Designing a minibinder for 2-hydroxychromene-2-carboxylate isomerase

The target is 2-hydroxychromene-2-carboxylate isomerase from Rubrobacter marinus.

Target sequence: MKRMEFYYDLVSPYSYLAYGEAGRVAGEAGAEVVLRPVLLGALHKAAGIKAPIETPAKGRYQARDIRRWAGRYGLPMRFPEPFPFRTLKTMRAAVWCAGRGSLEAFTREAFALFWEEDGAPKGLEASDEDGPLREVARRVGLDPRS

Starting binder: QKIDLPGFSYEGGTARVFALPGFGPSPEIFAKLELAKALLKNPNISKEEAEKILEKFAKKYKKEQEEYEKELNQ

Co-folded model of the target and the binder:
Amino acid sequence: MKRMEFYYDLVSPYSYLAYGEAGRVAGEAGAEVVLRPVLLGALHKAAGIKAPIETPAKGRYQARDIRRWAGRYGLPMRFPEPFPFRTLKTMRAAVWCAGRGSLEAFTREAFALFWEEDGAPKGLEASDEDGPLREVARRVGLDPRS
Amino acid sequence: QKIDLPGFSYEGGTARVFALPGFGPSPEIFAKLELAKALLKNPNISKEEAEKILEKFAKKYKKEQEEYEKELNQ
């Protein structure tokens, strides 16, 4: 089976933009989409490339570019504030889902909550992820403790 | 055929696309998706041809974005 592996982080606006197009493009090529949630250490091993760090200044420049692209493709977007927000717990949960067949639904609901509904974590503390993560888990029928 | 490019790789019927910060502006991300489609349809594309395809689509998407912005500013 032909495959497109899509590497993403829920804090990345470019992941949100490309997520829907990846499915369409893979379908046109007769390929399966395989979602690959990113942890920074795993990215260095898999790609051999250092991921840049999200910062408030980068976020301001990216927000202008991303709003133009979202408008062009008709994607709803509520750019999260504050930005960046923490996704480490959420991405670990995504990795857990990958072993259990729920990753596609988890990713869809997380992108919707974080980028379309202004429901992203509101800070950089680990506890700031707890509410949003529980909501995503609830939407997809998973035990939030898992 | 094995192809490795910044934020993209292809090997054995699998295209890997990295939609992460620092892997280029919006036109390059969409261009990588087009490159993935091209390689999945025709795995005999050389690395040099893949680089040309990526550059072509990145330029195409950049031009289309600039034209769209001009139309909005009429």

All structures and binding outcomes described here are computed predictions, not measurements.

The first candidate changes binder Gly13 to Tyr, Ala15 to Gln, Val17 to Tyr and Pro21 to Leu, and is expected to be a much weaker binder than the start. Originally, binder residues 13, 15 and 17 form backbone hydrogen bonds along target Arg3, Glu5 and Tyr7, pairing two strands, while binder Pro21 rests on target Ser12 and Glu54. The variant cannot be placed reliably on the target. Larger side chains may obstruct the pairing, but no single edit can be blamed.

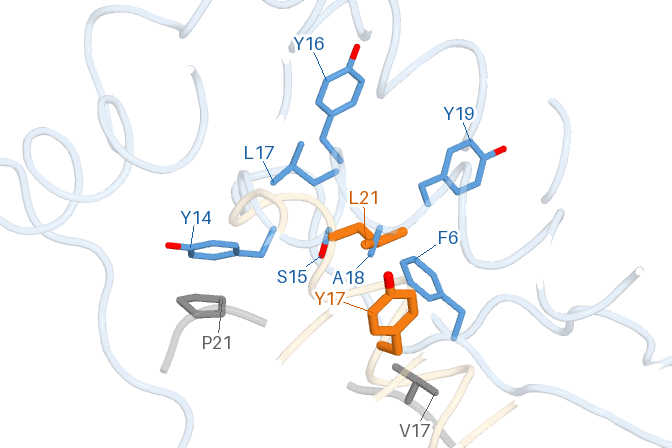
Pro21 to Leu and Val17 to Tyr, overlaid on the earlier pose near target Phe6, Tyr14 and Ser15, with old side chains gray, new ones orange and target residues blue. Only one of the repeated predictions is pictured each time, with dashes for its possible hydrogen bonds; the text goes by what most predictions agree on, which may be fewer bonds.

The second candidate, again made from the start, changes Thr14 to Ser, Phe18 to Leu, Phe23 to Tyr and Tyr68 to Thr. It is computed to be about neutral. Binder positions 14 and 68 trade packing for hydrogen bonds to target Glu5 and Arg72, while 18 and 23 still meet target Tyr7 and Ile49. The edits are not kept.

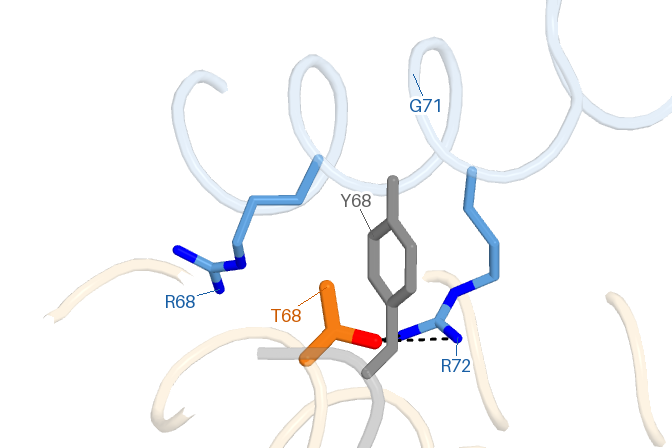
Tyr68 to Thr beside target Arg68, Gly71 and Arg72.

Changing Thr14 to Gly and Ile29 to Met is computed to be unfavorable. Binder Thr14 lies against target Arg3 and Glu5, whereas glycine only grazes Arg3, and position 29 switches from target Tyr14 to Ala18. Glycine may both remove packing and loosen the strand, although the methionine could share the cost.

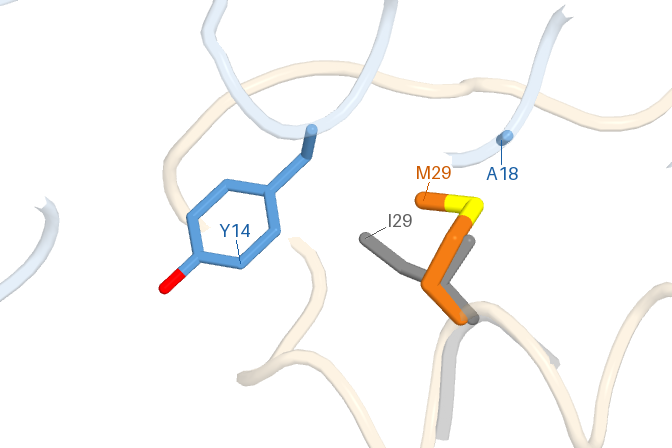
Ile29 to Met with target Tyr14 and Ala18.

With Ala15 to Arg, Phe18 to Tyr and Leu20 to Tyr, the fourth candidate is expected to be a much weaker binder. Position 15 keeps its backbone bond to target Arg3 but loses the one to Glu5. Binder Tyr18 adds contact with target Glu5, and position 20 leaves target Tyr8 and Val38 for Tyr7 and Leu43. The new contacts apparently cannot make up for incomplete strand pairing.

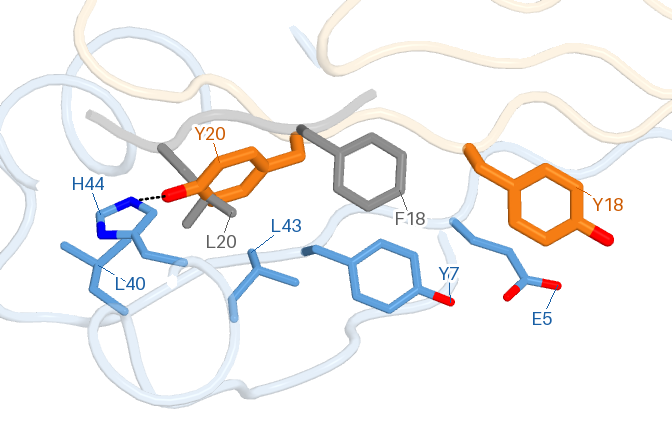
Leu20 to Tyr and Phe18 to Tyr near target Glu5, Tyr7 and Leu43, with the old binder overlaid on the new pose.

The fifth candidate combines Ala15 to Lys, Ala19 to Ser, Pro27 to Ile and Lys37 to Gln, and is computed to be strongly unfavorable. Binder Ala19 sits against target Phe6 and bonds through its backbone to Tyr7 and Ser15, but serine hardly reaches Tyr7. The binder shifts, backbone bonds at positions 13 and 15 are lost, and the salt bridge from position 37 to target Glu28 becomes a hydrogen bond. Fraying at both ends of the paired strand is a likely cause.

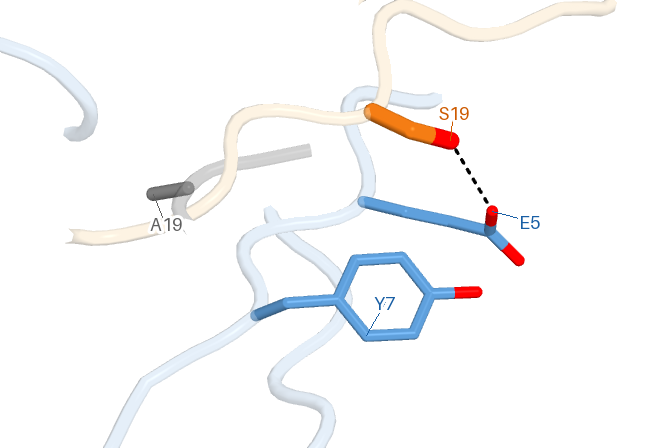
Ala19 to Ser near target Glu5 and Tyr7, with the old binder overlaid on the new pose.

Next come Pro6 to Glu, Leu20 to Arg, Pro21 to Ile and Ala36 to Lys, which are expected to give a much weaker binder. No dependable bound structure emerges, so the new contacts are unknown. One possible cost is placing charges where binder Leu20 meets target Tyr8 and Val38 and where binder Ala36 brushes target Met4. The start remains the best design so far.

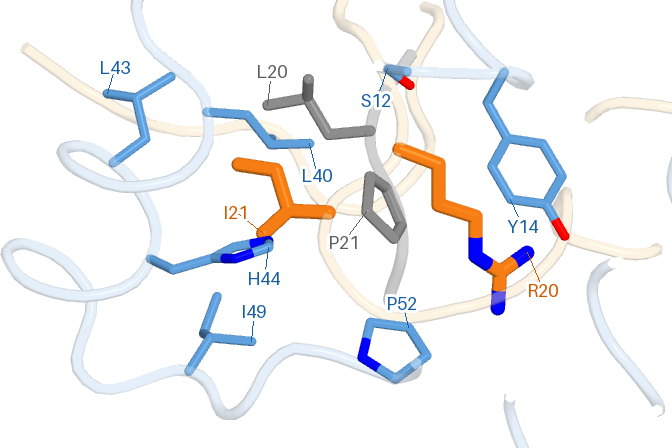
Leu20 to Arg and Pro21 to Ile with target Ser12, Tyr14, Leu40 and Leu43.

The seventh candidate changes Phe18 to Trp, Pro25 to Gly and Phe30 to Met, and is expected to be a stronger binder. Each position keeps its partners: 18 lies on target Tyr7, 25 skims target Tyr14, and 30 fits among target Leu17, Glu21, Trp69 and Tyr73. Binder Pro21 gains contact with target Tyr14, perhaps because glycine lets the loop settle differently, though the contacts single out no edit. This becomes the best design so far.

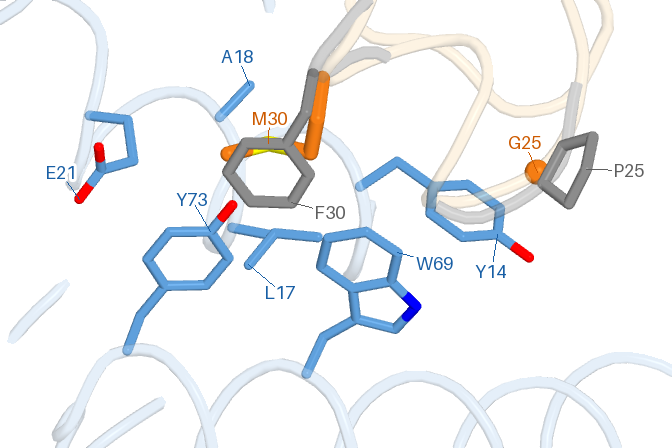
Phe30 to Met and Pro25 to Gly among target Tyr14, Leu17, Glu21, Trp69 and Tyr73.

On that background, Gln1 to Asn, Ser26 to Thr, Pro27 to Ala and Gln65 to Glu are computed to make little difference. Threonine keeps the serine's hydrogen bond to target Asp65 and adds packing on Tyr14 and Leu17, while alanine loses most contact with target Trp69. Binder Glu65 forms a salt bridge with target Arg68 but approaches the like charge of target Asp65. Gains and losses may cancel, and the candidate is set aside.

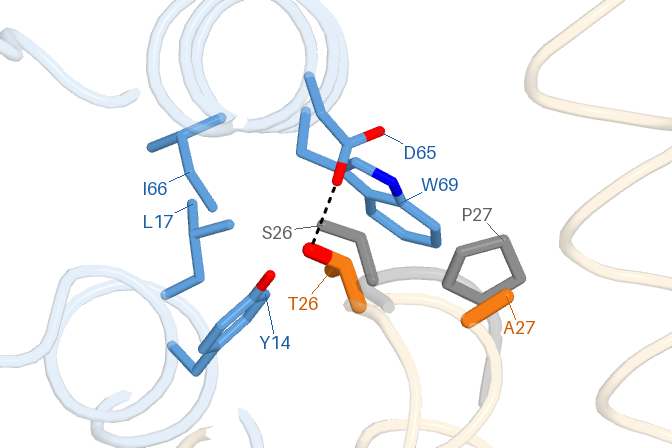
Ser26 to Thr and Pro27 to Ala near target Tyr14, Leu17, Asp65 and Trp69.

The ninth candidate carries Leu20 to Phe, Gly24 to Asp, Ser26 to Phe and Glu69 to Gly, and is expected to bind about as well as the best design so far. Both rings spread over more hydrophobic surface, with binder Phe26 reaching target Tyr14, Leu17 and Tyr73. However, position 69 loses its salt bridge to target Arg68, and binder Met30 loses target Leu17. The wider packing brings no net predicted gain and is not retained.

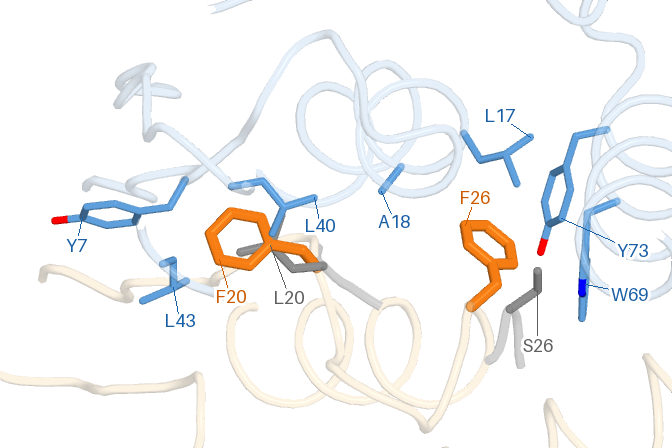
Leu20 to Phe and Ser26 to Phe with target Tyr7, Leu17, Leu43, Trp69 and Tyr73.

Pairing Pro27 to Ala with Glu34 to Gln is computed to be favorable. Alanine here lies against target Trp69, as proline did, and position 34 exchanges a faint contact with target Arg24 for one with Val25. The contacts do not explain the improvement. Both edits join the best design so far.

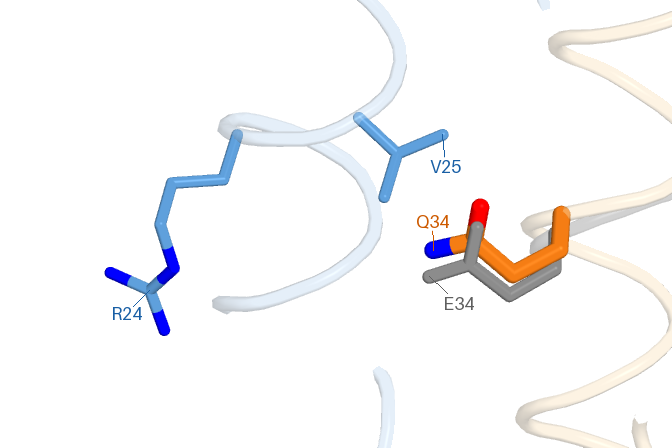
Glu34 to Gln beside target Arg24 and Val25.

The eleventh candidate, Ala15 to Arg with Glu64 to Ala, is expected to be a much weaker binder. Arginine keeps the backbone bonds at position 15, but nearby binder Gly13 loses its bond to target Arg3. Alanine at 64 removes a salt bridge to target Arg72. Either loss could matter, and once again a long side chain at 15 accompanies disturbed strand pairing.

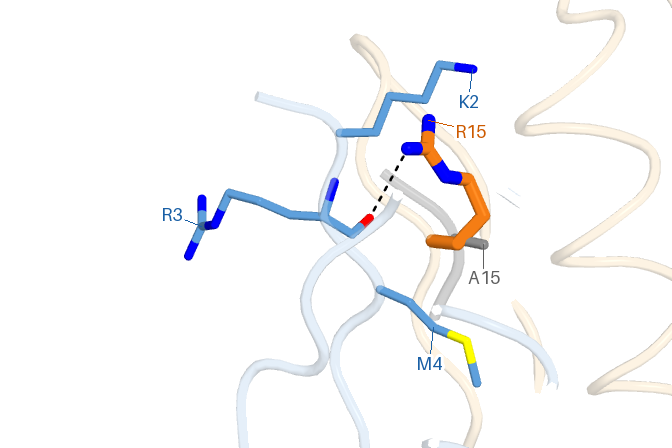
Ala15 to Arg beside target Lys2, Arg3 and Met4.

Changing Ala19 to Tyr, Leu20 to Phe and Ala27 to Ser is computed to be unfavorable. Position 19 gives up target Phe6, Tyr7 and Ser15 for Tyr14 and His44, and position 20 moves from the patch around target Tyr8 to Ile49. Serine still touches target Trp69. Because phenylalanine at 20 was tolerated earlier, the bulky tyrosine is the likelier reason the loop moves.

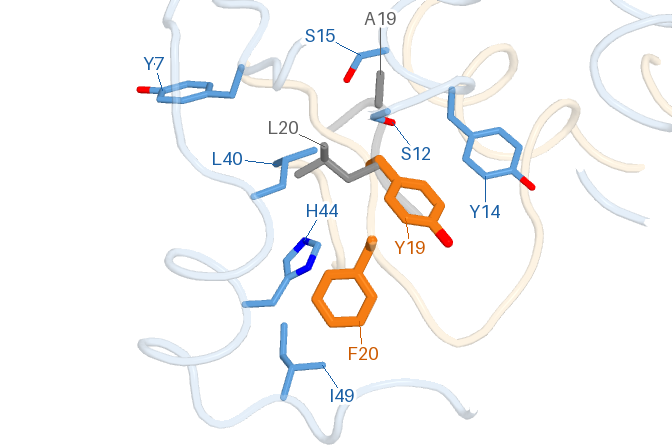
Ala19 to Tyr and Leu20 to Phe among target Tyr7, Tyr14, Ser15, His44 and Ile49.

The thirteenth candidate has Ala36 to Ile, Leu40 to Ile and Glu69 to Phe, and is expected to be a weaker binder. Binder Ile36 now presses on target Met4, but binder Leu33 loses that contact. Position 40 keeps target Ala29 while losing its packing and backbone bond with target Lys2, and position 69 leaves target Arg68 for Tyr61, Arg64 and Asp65. The two β-branched isoleucines may fit this helix face poorly.

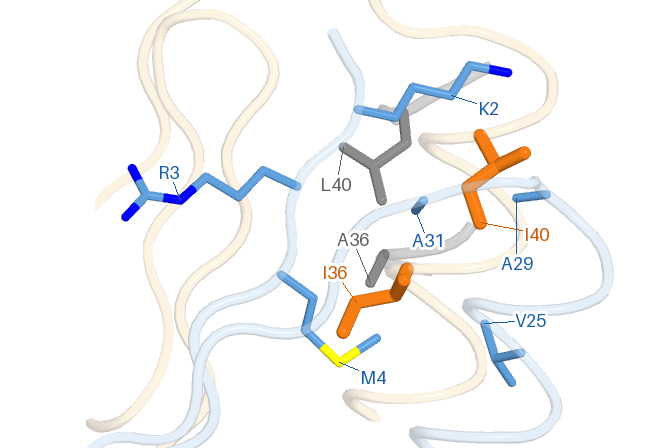
Leu40 to Ile and Ala36 to Ile near target Lys2, Met4, Val25 and Ala29.

Together, Thr14 to Ser, Gly22 to Val, Ser26 to Gln and Tyr68 to Phe are computed to be roughly neutral. Serine bonds to target Glu5, valine reaches target Leu43, His44 and Ile49, and glutamine adds target Tyr14 and Leu17. Hydrogen bonds from position 26 to target Asp65 and from 68 to the backbone of target Gly71 disappear, possibly offsetting these gains. The edits are not kept.

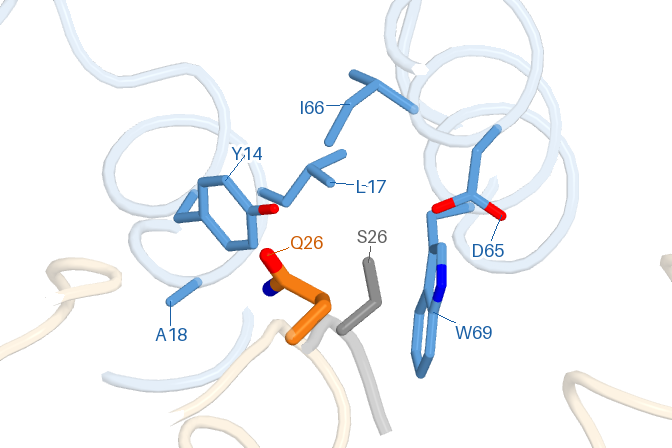
Ser26 to Gln with target Tyr14, Leu17, Asp65 and Trp69.

The fifteenth candidate changes Thr14 to Val, Ser26 to Pro, Lys41 to Glu and Ala58 to Val, and is expected to be a stronger binder. Binder Val14 covers target Arg3 as well as Glu5. Proline gives up the hydrogen bond to target Asp65 and nestles against Tyr14, Leu17 and Trp69. Position 41 stays on target Ala29, and 58 makes no lasting contact. Other residues at 26 reached the same patch without a net gain, so the benefit may come from backbone preferences: valine suits a strand, and proline a helix start. No edit is tested alone, and all four are carried forward.

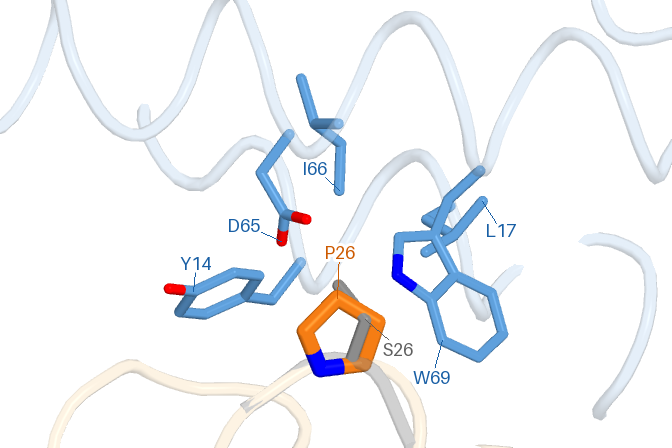
Ser26 to Pro with target Tyr14, Leu17, Asp65 and Trp69.

Changing Ala27 to Trp and Leu40 to Gln is computed to be unfavorable. Tryptophan finds no partner beyond target Trp69, which alanine already touches. Position 40 gains hydrogen bonds to target Lys2 and Arg3, but both it and binder Glu41 lose target Ala29. Polar bonds may be a poor substitute for leucine's fit here, although the tryptophan could also contribute.

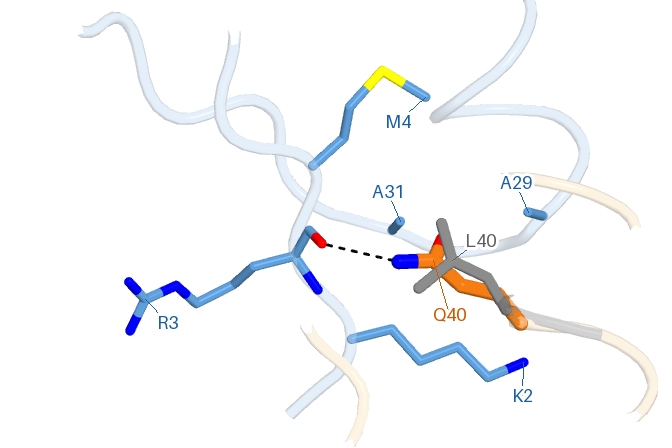
Leu40 to Gln near target Lys2, Arg3 and Ala29.

The best design overall is the fifteenth candidate, which is expected to be a much stronger binder than the start and has a confidently predicted interface. It carries Thr14 to Val, Phe18 to Trp, Pro25 to Gly, Ser26 to Pro, Pro27 to Ala, Phe30 to Met, Glu34 to Gln, Lys41 to Glu and Ala58 to Val.

Final binder: QKIDLPGFSYEGGVARVWALPGFGGPAEIMAKLQLAKALLENPNISKEEAEKILEKFVKKYKKEQEEYEKELNQ

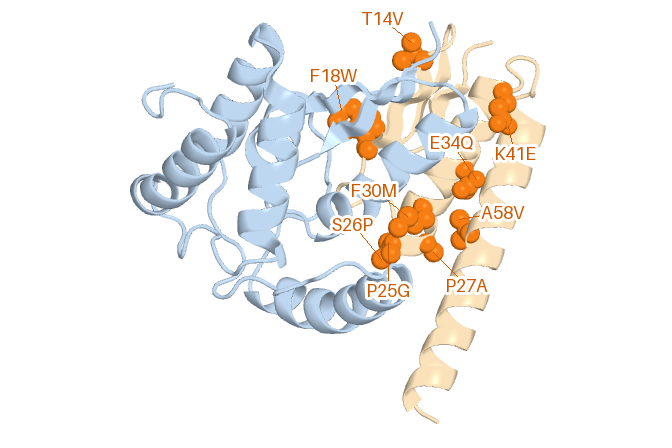
The final complex, with the target pale blue, the binder pale orange and side chains that differ from the start as orange spheres.

The predictions favor a binder whose residues 13 to 19 pair, backbone to backbone, with target Arg3 to Tyr7. That stretch does best with small residues at 13, 15 and 19, valines at 14 and 17, Arg16 opposite target Glu5, and tryptophan at 18 over target Tyr7. Binder Leu20 and Pro21 then extend the packing to target Tyr8, Val38 and Tyr14.

On the binder's first helix, the predictions favor compact Pro26 and Ala27 against target Trp69, with Met30, Leu33 and Leu40 forming a nonpolar face toward target Leu17, Met4 and Ala29. Salt bridges from binder Lys37 to target Glu28 and from binder Glu64 to target Arg72 complete the interface. Although edits were tested only in groups, the predictions argue against long side chains at binder position 15, glycine at 14, and replacing Ala19, Pro21 or Leu40. Above all, they disfavor new side-chain contacts that come at the expense of strand pairing.